The surface this binder covers on the Actinomyces phosphohistidine phosphatase SixA is a patch of helices and loops, where prolines, leucines and an isoleucine lie beside a more polar area of histidines and arginines.

The target sequence is: MLVRHSKAGHDAPTDLERQLTSKGRTMADELARVLDRRISEIDLLLVSPAARARQTARPLQDRLRTGQVRVEPEIYHHGPHGILGLLEPLPEAVRTVVVVGHEPTVSILAHTLHDTDDDLAGQVSFGVPTATALLLEVTGPWAGLGPQQAHLSEIVTVRR

The 80-residue minibinder starts as: MRFERKNLKTPEEIREEVIEIEKEIFLKLDEKDGQYGERERELLEHLPPITILVHFPTDDLEKARKVYEIALKVYEELNR

A model of the two together, with the target as the first chain:
Amino acid sequence: MLVRHSKAGHDAPTDLERQLTSKGRTMADELARVLDRRISEIDLLLVSPAARARQTARPLQDRLRTGQVRVEPEIYHHGPHGILGLLEPLPEAVRTVVVVGHEPTVSILAHTLHDTDDDLAGQVSFGVPTATALLLEVTGPWAGLGPQQAHLSEIVTVRR
Amino acid sequence: MRFERKNLKTPEEIREEVIEIEKEIFLKLDEKDGQYGERERELLEHLPPITILVHFPTDDLEKARKVYEIALKVYEELNR
């Protein structure tokens, strides 16, 4: 599952330190509430070091049973390539991974991996709103992850 | 630092250069905070081939060169 962080403000010393707005925190909690109905647990939660991503991840940890949490600089710095590099070496025992990252990275990765030219492919190619989750079903091993080797089954967006 | 057109000889040399270009493209687009104008939105459709070259190496020199040209054009448009 790929998540775009929730709504953030601009009043911070650095981009990494930009915080969620009050509305952004509400949206992140609502997203976590909705996702609790979509997935049973999180085996691995991979989070960008950006404050806005970590703040978006917190309600996910609080509401869903979460195994390991890792803050990974590659999600912030290396686009889709960075995320793929984190996913490929994962053990097969890891079943459900949530990545909290940024646009356009999460949309471009989802589009690249998606195996069908359908309405969801069209939607994700335009980018997705803040506090949006892209649910992907990986059809093979993590080491075989590549173009068209997953299926985008749902886009979950919060609008409050 | 701007990316100058280089006469790169192998697919791997091209890939190494495109890796650095891709990083800058995604950083600049993330700075837009999802507030894309028509120009930026049109550029998004060109990003999947760049990601494919970067993460999934090819032996096809001409394919790699085509993606290199795309990456340079996208970067140039973002910095115009």

The binder meets this surface with two helices and the loops that follow them. Every structure and effect described here comes from computation rather than measurement. Each mutation is made in the working design, the best one so far.

## Design 1: I52M

Would I52M, in the binder's second helix, strengthen its grip on the target?

Prediction: No, the modelled grip weakens. Isoleucine rests against target T112 and P147, whereas methionine keeps only P147, and binder P48, H55 and F56 each lose some packing. A compact, branched side chain may fit here better than a flexible one. I52 stays.

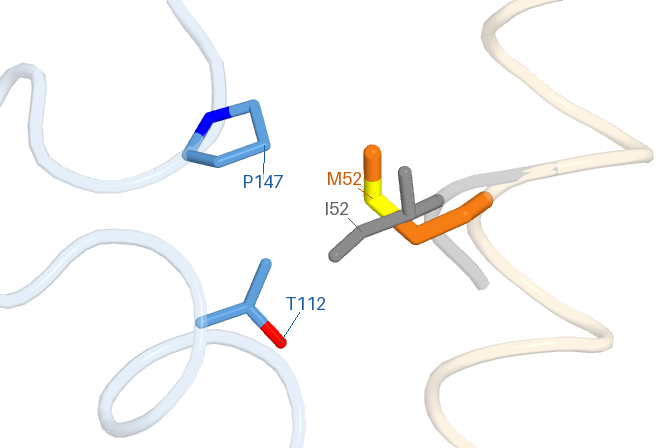
I52M beside target T112 and P147, with the old side chain gray, the new one orange and target residues blue. These views use one predicted model apiece and draw its polar contacts as dashes; the description keeps to bonds found in a majority of the models.

## Design 2: F26Y

Where does F26Y, in the first helix, land relative to the working design?

Prediction: Above it. Both rings lie against target G79, P80, P104 and T105, though tyrosine misses I108 in this model. Binder L27 and D30 now reach target H77, while D30 gives up its salt bridge to target R52 and its proximity to the like-charged D15. The new hydroxyl has no evident target partner, so the benefit may be indirect. Y26 is carried forward.

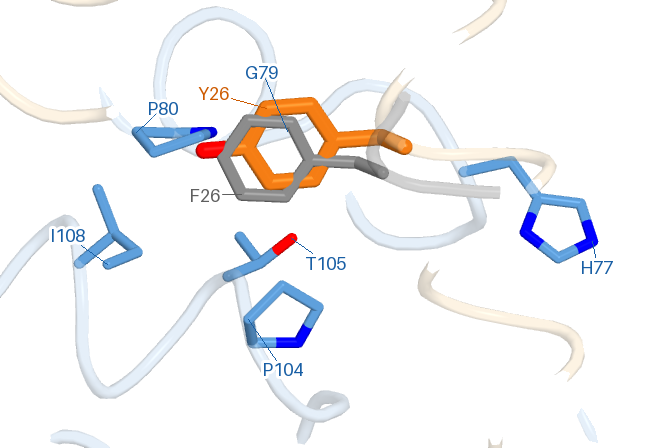
F26Y among target H77, G79, P80, P104, T105 and I108.

## Design 3: L47G

Can you tell me whether L47G, in the second helix, improves affinity?

Prediction: No, expected affinity drops sharply. Leucine covers target I108, and with glycine the binder cannot be placed reliably. Glycine removes a hydrophobic contact and tends to destabilize helices, and either could account for the loss. L47 stays.

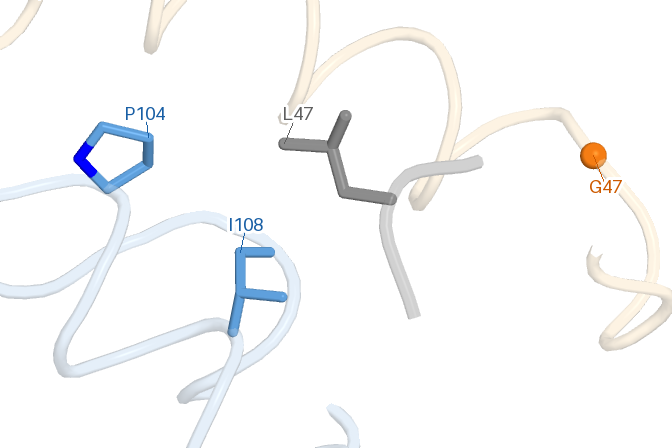
L47G overlaid on the earlier pose, with target P104 and I108.

## Design 4: G34R

If I may ask, does G34R, in the loop after the first helix, reduce the binder's hold?

Prediction: Yes, the computed hold is greatly reduced. Glycine only grazes target R4 and E103, and the arginine variant has no dependable binding position. Perhaps the loop needs glycine's flexibility, or target R4 repels the new positive charge. G34 remains.

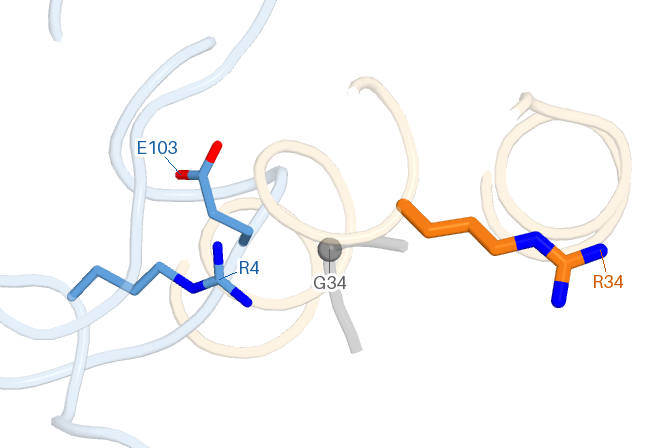
G34R overlaid on the earlier pose, near target R4 and E103.

## Design 5: Y26G

Would Y26G tighten the first helix's grip on the target?

Prediction: No, predicted binding is far weaker. Without the ring that spans target G79, P80, P104 and T105, no convincing complex emerges. Aromatic rings pack well against prolines, and this one probably anchors the helix. We keep Y26.

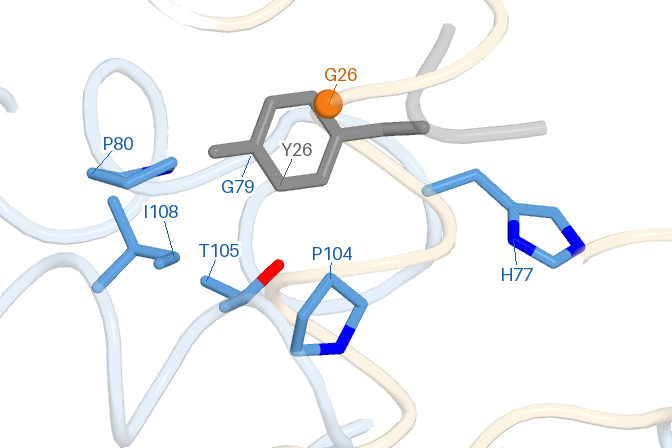
Y26G superimposed on the earlier pose, with target residues including P80, P104 and T105.

## Design 6: F56W

Where does F56W, in the loop after the second helix, stand against the working design?

Prediction: Above it. Tryptophan preserves phenylalanine's packing against target L84, L145, G146 and P147 and adds a hydrogen bond to the L145 backbone. Its ring NH is a donor that phenylalanine lacks, which plausibly explains the gain, along with its broader surface. W56 joins the working design.

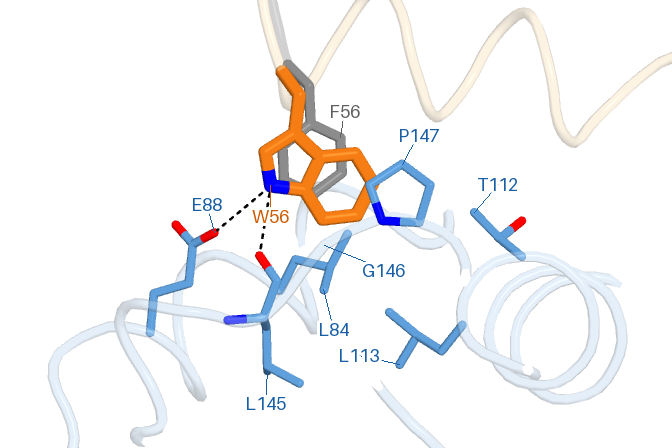
F56W with target residues including L84, L145, G146 and P147.

## Design 7: T51R

Could you say whether T51R, in the second helix, raises affinity?

Prediction: No, modelled affinity falls steeply. Threonine sits against target P80, and with arginine the binder's placement becomes uncertain. A long, charged side chain probably finds too little room in this largely nonpolar area. T51 stays.

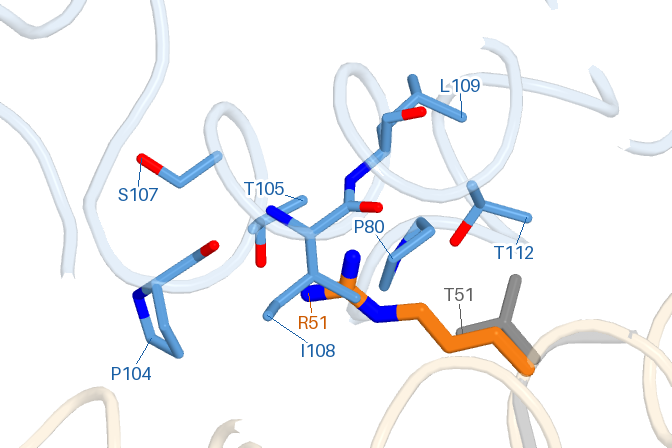
T51R overlaid on the earlier pose, with target residues including P80, I108 and T112.

## Design 8: D30Q

Does D30Q, in the first helix, loosen the binder's hold?

Prediction: No, the computed hold becomes firmer. Aspartate hydrogen-bonds to target H77, while glutamine bonds to the backbone of target Y76 and leans on H102. Elsewhere, binder K23 meets target H78, binder D33 forms a salt bridge with target R4, and binder L44 reaches target F126, although binder L27 and Y36 lose contacts. The longer, neutral amide may let the whole interface settle better. Q30 is carried forward.

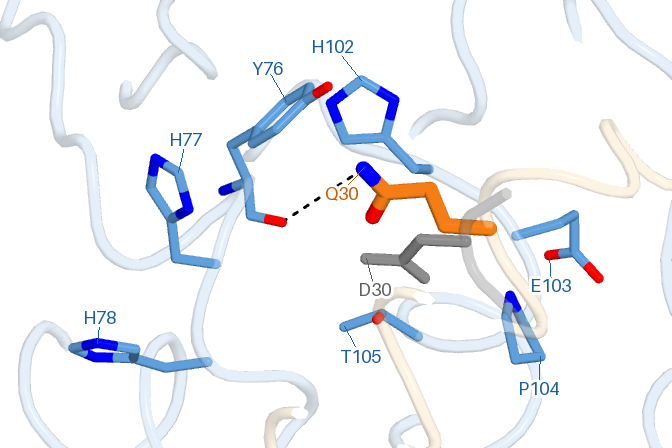
D30Q with target residues including Y76, H77 and H102.

## Design 9: H55N

Would H55N, in the second helix, strengthen binding?

Prediction: No, predicted binding stays roughly where it was. Histidine hydrogen-bonds to target H81 and E88 and touches L84. Asparagine keeps H81 and L84 but lets go of E88, while binder W56 picks up target T112 and L113. The E88 bond may be dispensable, or the new packing may offset its loss. H55 remains.

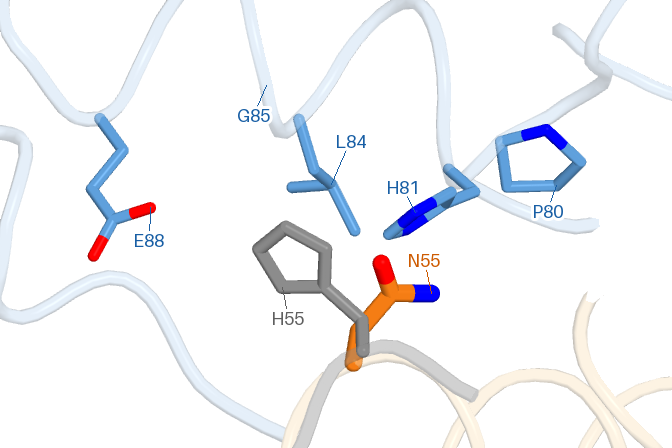
H55N beside target P80, H81, L84, G85 and E88.

## Design 10: H55Y

Where does H55Y, at that same position, land relative to the working design?

Prediction: Below it. Tyrosine keeps histidine's packing and its bond to target E88, adds contact with G85, and trades the H81 hydrogen bond for one to the L84 backbone. Since histidine and asparagine both bond to target H81, that link may matter more than added surface. We keep H55.

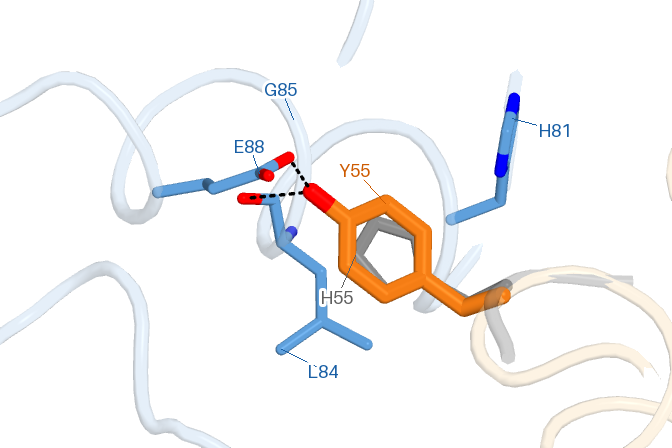
H55Y beside target H81, L84, G85 and E88.

## Design 11: Q30Y

Would you tell me whether Q30Y, in the first helix, improves affinity?

Prediction: No, expected affinity drops a long way. Tyrosine gives up glutamine's bond to the target Y76 backbone, bonds instead to T105 and the H78 backbone, and spreads over Y76 and H102 through T105. Meanwhile binder L44 loses target F126, and binder I52 loses target T112 and P147. The bulky ring may win local contacts by levering the second helix away. Q30 stays.

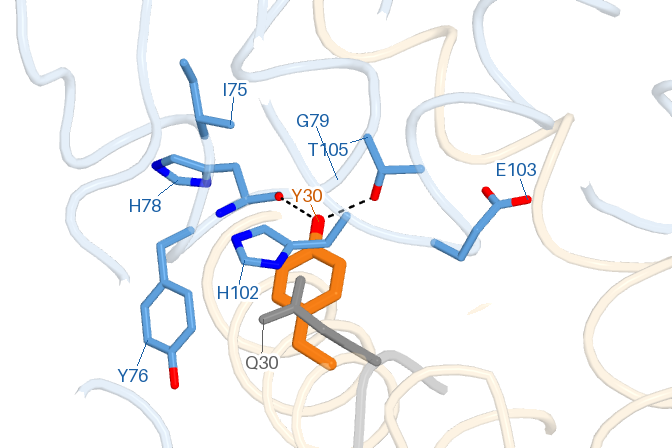
Q30Y with target residues including Y76, H78, H102 and T105.

## Design 12: Y26F

May I ask whether Y26F, restoring the first helix's original ring, reduces the hold?

Prediction: No, the modelled hold is essentially unaffected. Both rings now contact target G79, P80, P104, T105 and I108, and with phenylalanine binder W56 also reaches target T112 and L113. The ring therefore seems to matter more than the hydroxyl. Tyrosine's earlier advantage may depend on its surroundings, which now include Q30 and W56. Y26 remains.

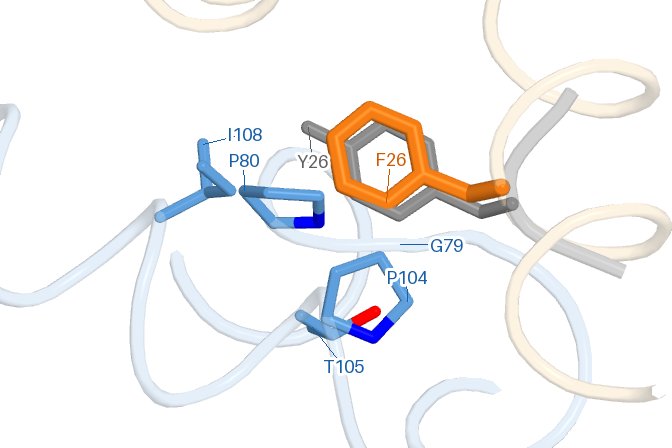
Y26F among target G79, P80, P104, T105 and I108.

## Design 13: W56R

Would W56R, in the loop after the second helix, give a stronger grip?

Prediction: No, the computed grip weakens. Arginine touches target P147 and bonds to its backbone, but forfeits tryptophan's contacts with L84, L145 and G146. A backbone hydrogen bond apparently cannot replace broad aromatic cover of this hydrophobic patch. W56 stays.

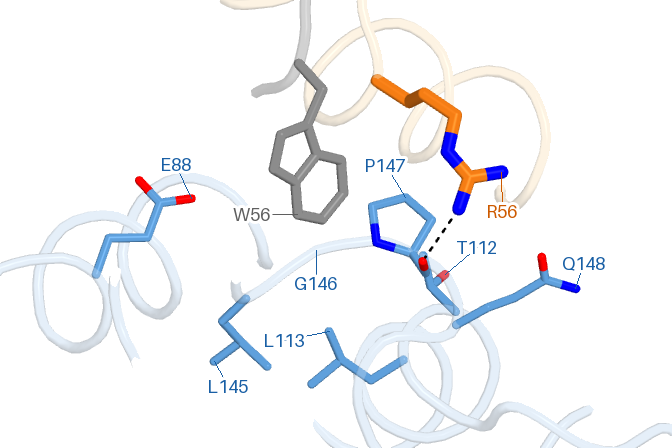
W56R with target residues including L145, G146 and P147.

## Design 14: I19L

How does I19L, in the first helix, compare with the working design?

Prediction: On par. Isoleucine makes no consistent contact with the target, while leucine reaches target H81. This touch at the rim seems to add little, and I19 remains.

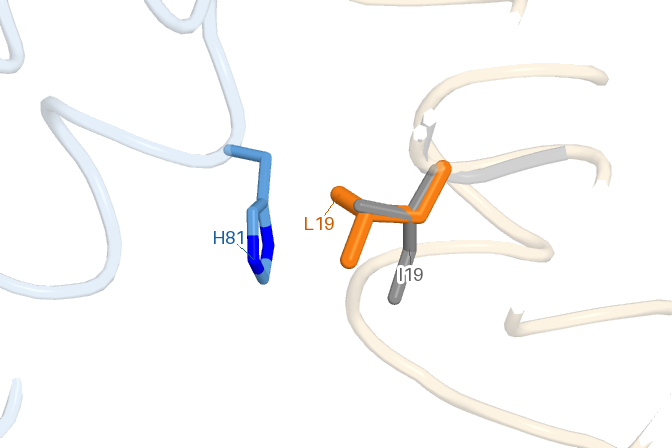
I19L beside target H81.

## Design 15: L44E

Can anyone tell me whether L44E, in the second helix, improves affinity?

Prediction: No, predicted affinity is much lower. Leucine nestles against target P104 and F126, and the glutamate variant yields no trustworthy arrangement of the two proteins. The cost of burying a charge against nonpolar side chains is a likely cause. We keep L44.

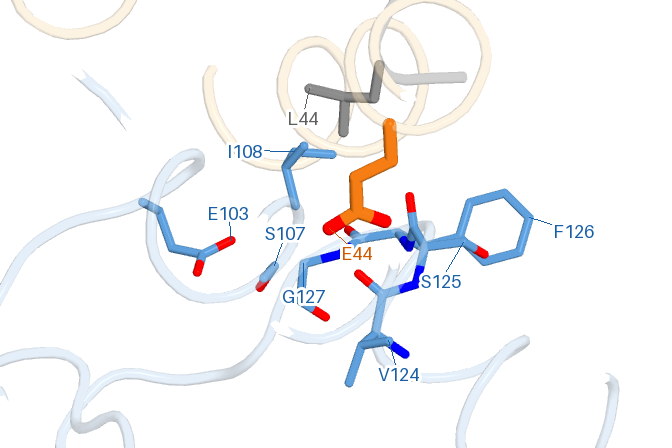
L44E superimposed on the earlier pose, with target residues including E103, I108 and F126.

## Design 16: V54T

Does V54T, in the second helix, lessen the binder's hold?

Prediction: No, the expected hold is about the same. Valine rests on target H81, which the similarly shaped but more polar threonine only brushes. Binder I19 and W56 gain contacts while L44 loses target F126, so these shifts may balance. V54 stays.

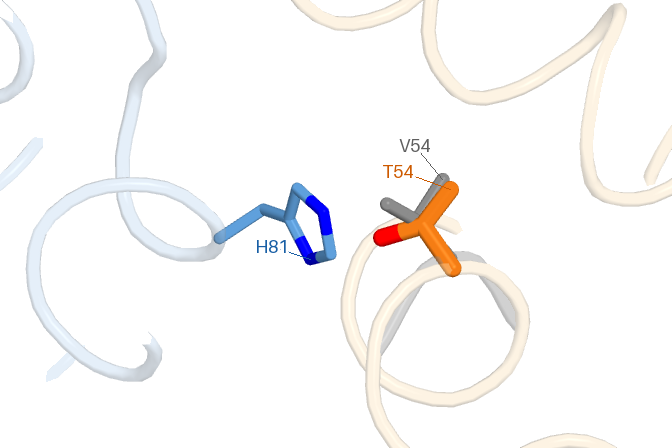
V54T beside target H81.

## What this target wants

The best design carries F26Y, D30Q and F56W. It is predicted to bind far better than the starting design, with a confidently modelled interface.

Its sequence is: MRFERKNLKTPEEIREEVIEIEKEIYLKLQEKDGQYGERERELLEHLPPITILVHWPTDDLEKARKVYEIALKVYEELNR

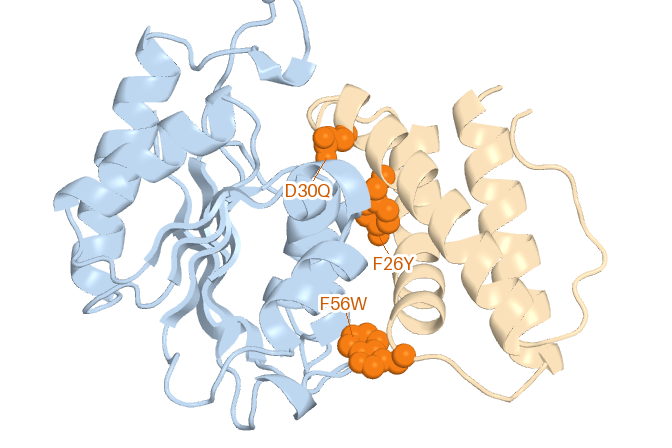
The whole final complex, with the target pale blue, the binder pale orange and the side chains changed by F26Y, D30Q and F56W as orange spheres.

The predictions favor a hydrophobic center: an aromatic ring at binder position 26 against target P80 and P104, leucine at 44 against target P104 and F126, and leucine at 47 on target I108. Tyrosine and phenylalanine serve about equally at 26 in the final setting. Farther along the binder, they favor compact threonine at 51, branched isoleucine at 52, and tryptophan at 56, which both covers the target's L145 to P147 loop and bonds to its backbone.

Around that center, they favor polar side chains of moderate size: glutamine at binder position 30 to reach the target Y76 backbone, and histidine or asparagine at 55 to bond with target H81. Binder D33 pairs with target R4 and R18, though its contribution is untested, and binder positions 19 and 54 tolerate the conservative mutations tried.

The predictions argue against cutting binder positions 26 or 47 down to glycine, placing glutamate at 44 or arginine at 34, 51 or 56, and putting tyrosine at 30 or 55, where extra local contact comes with weaker modelled binding.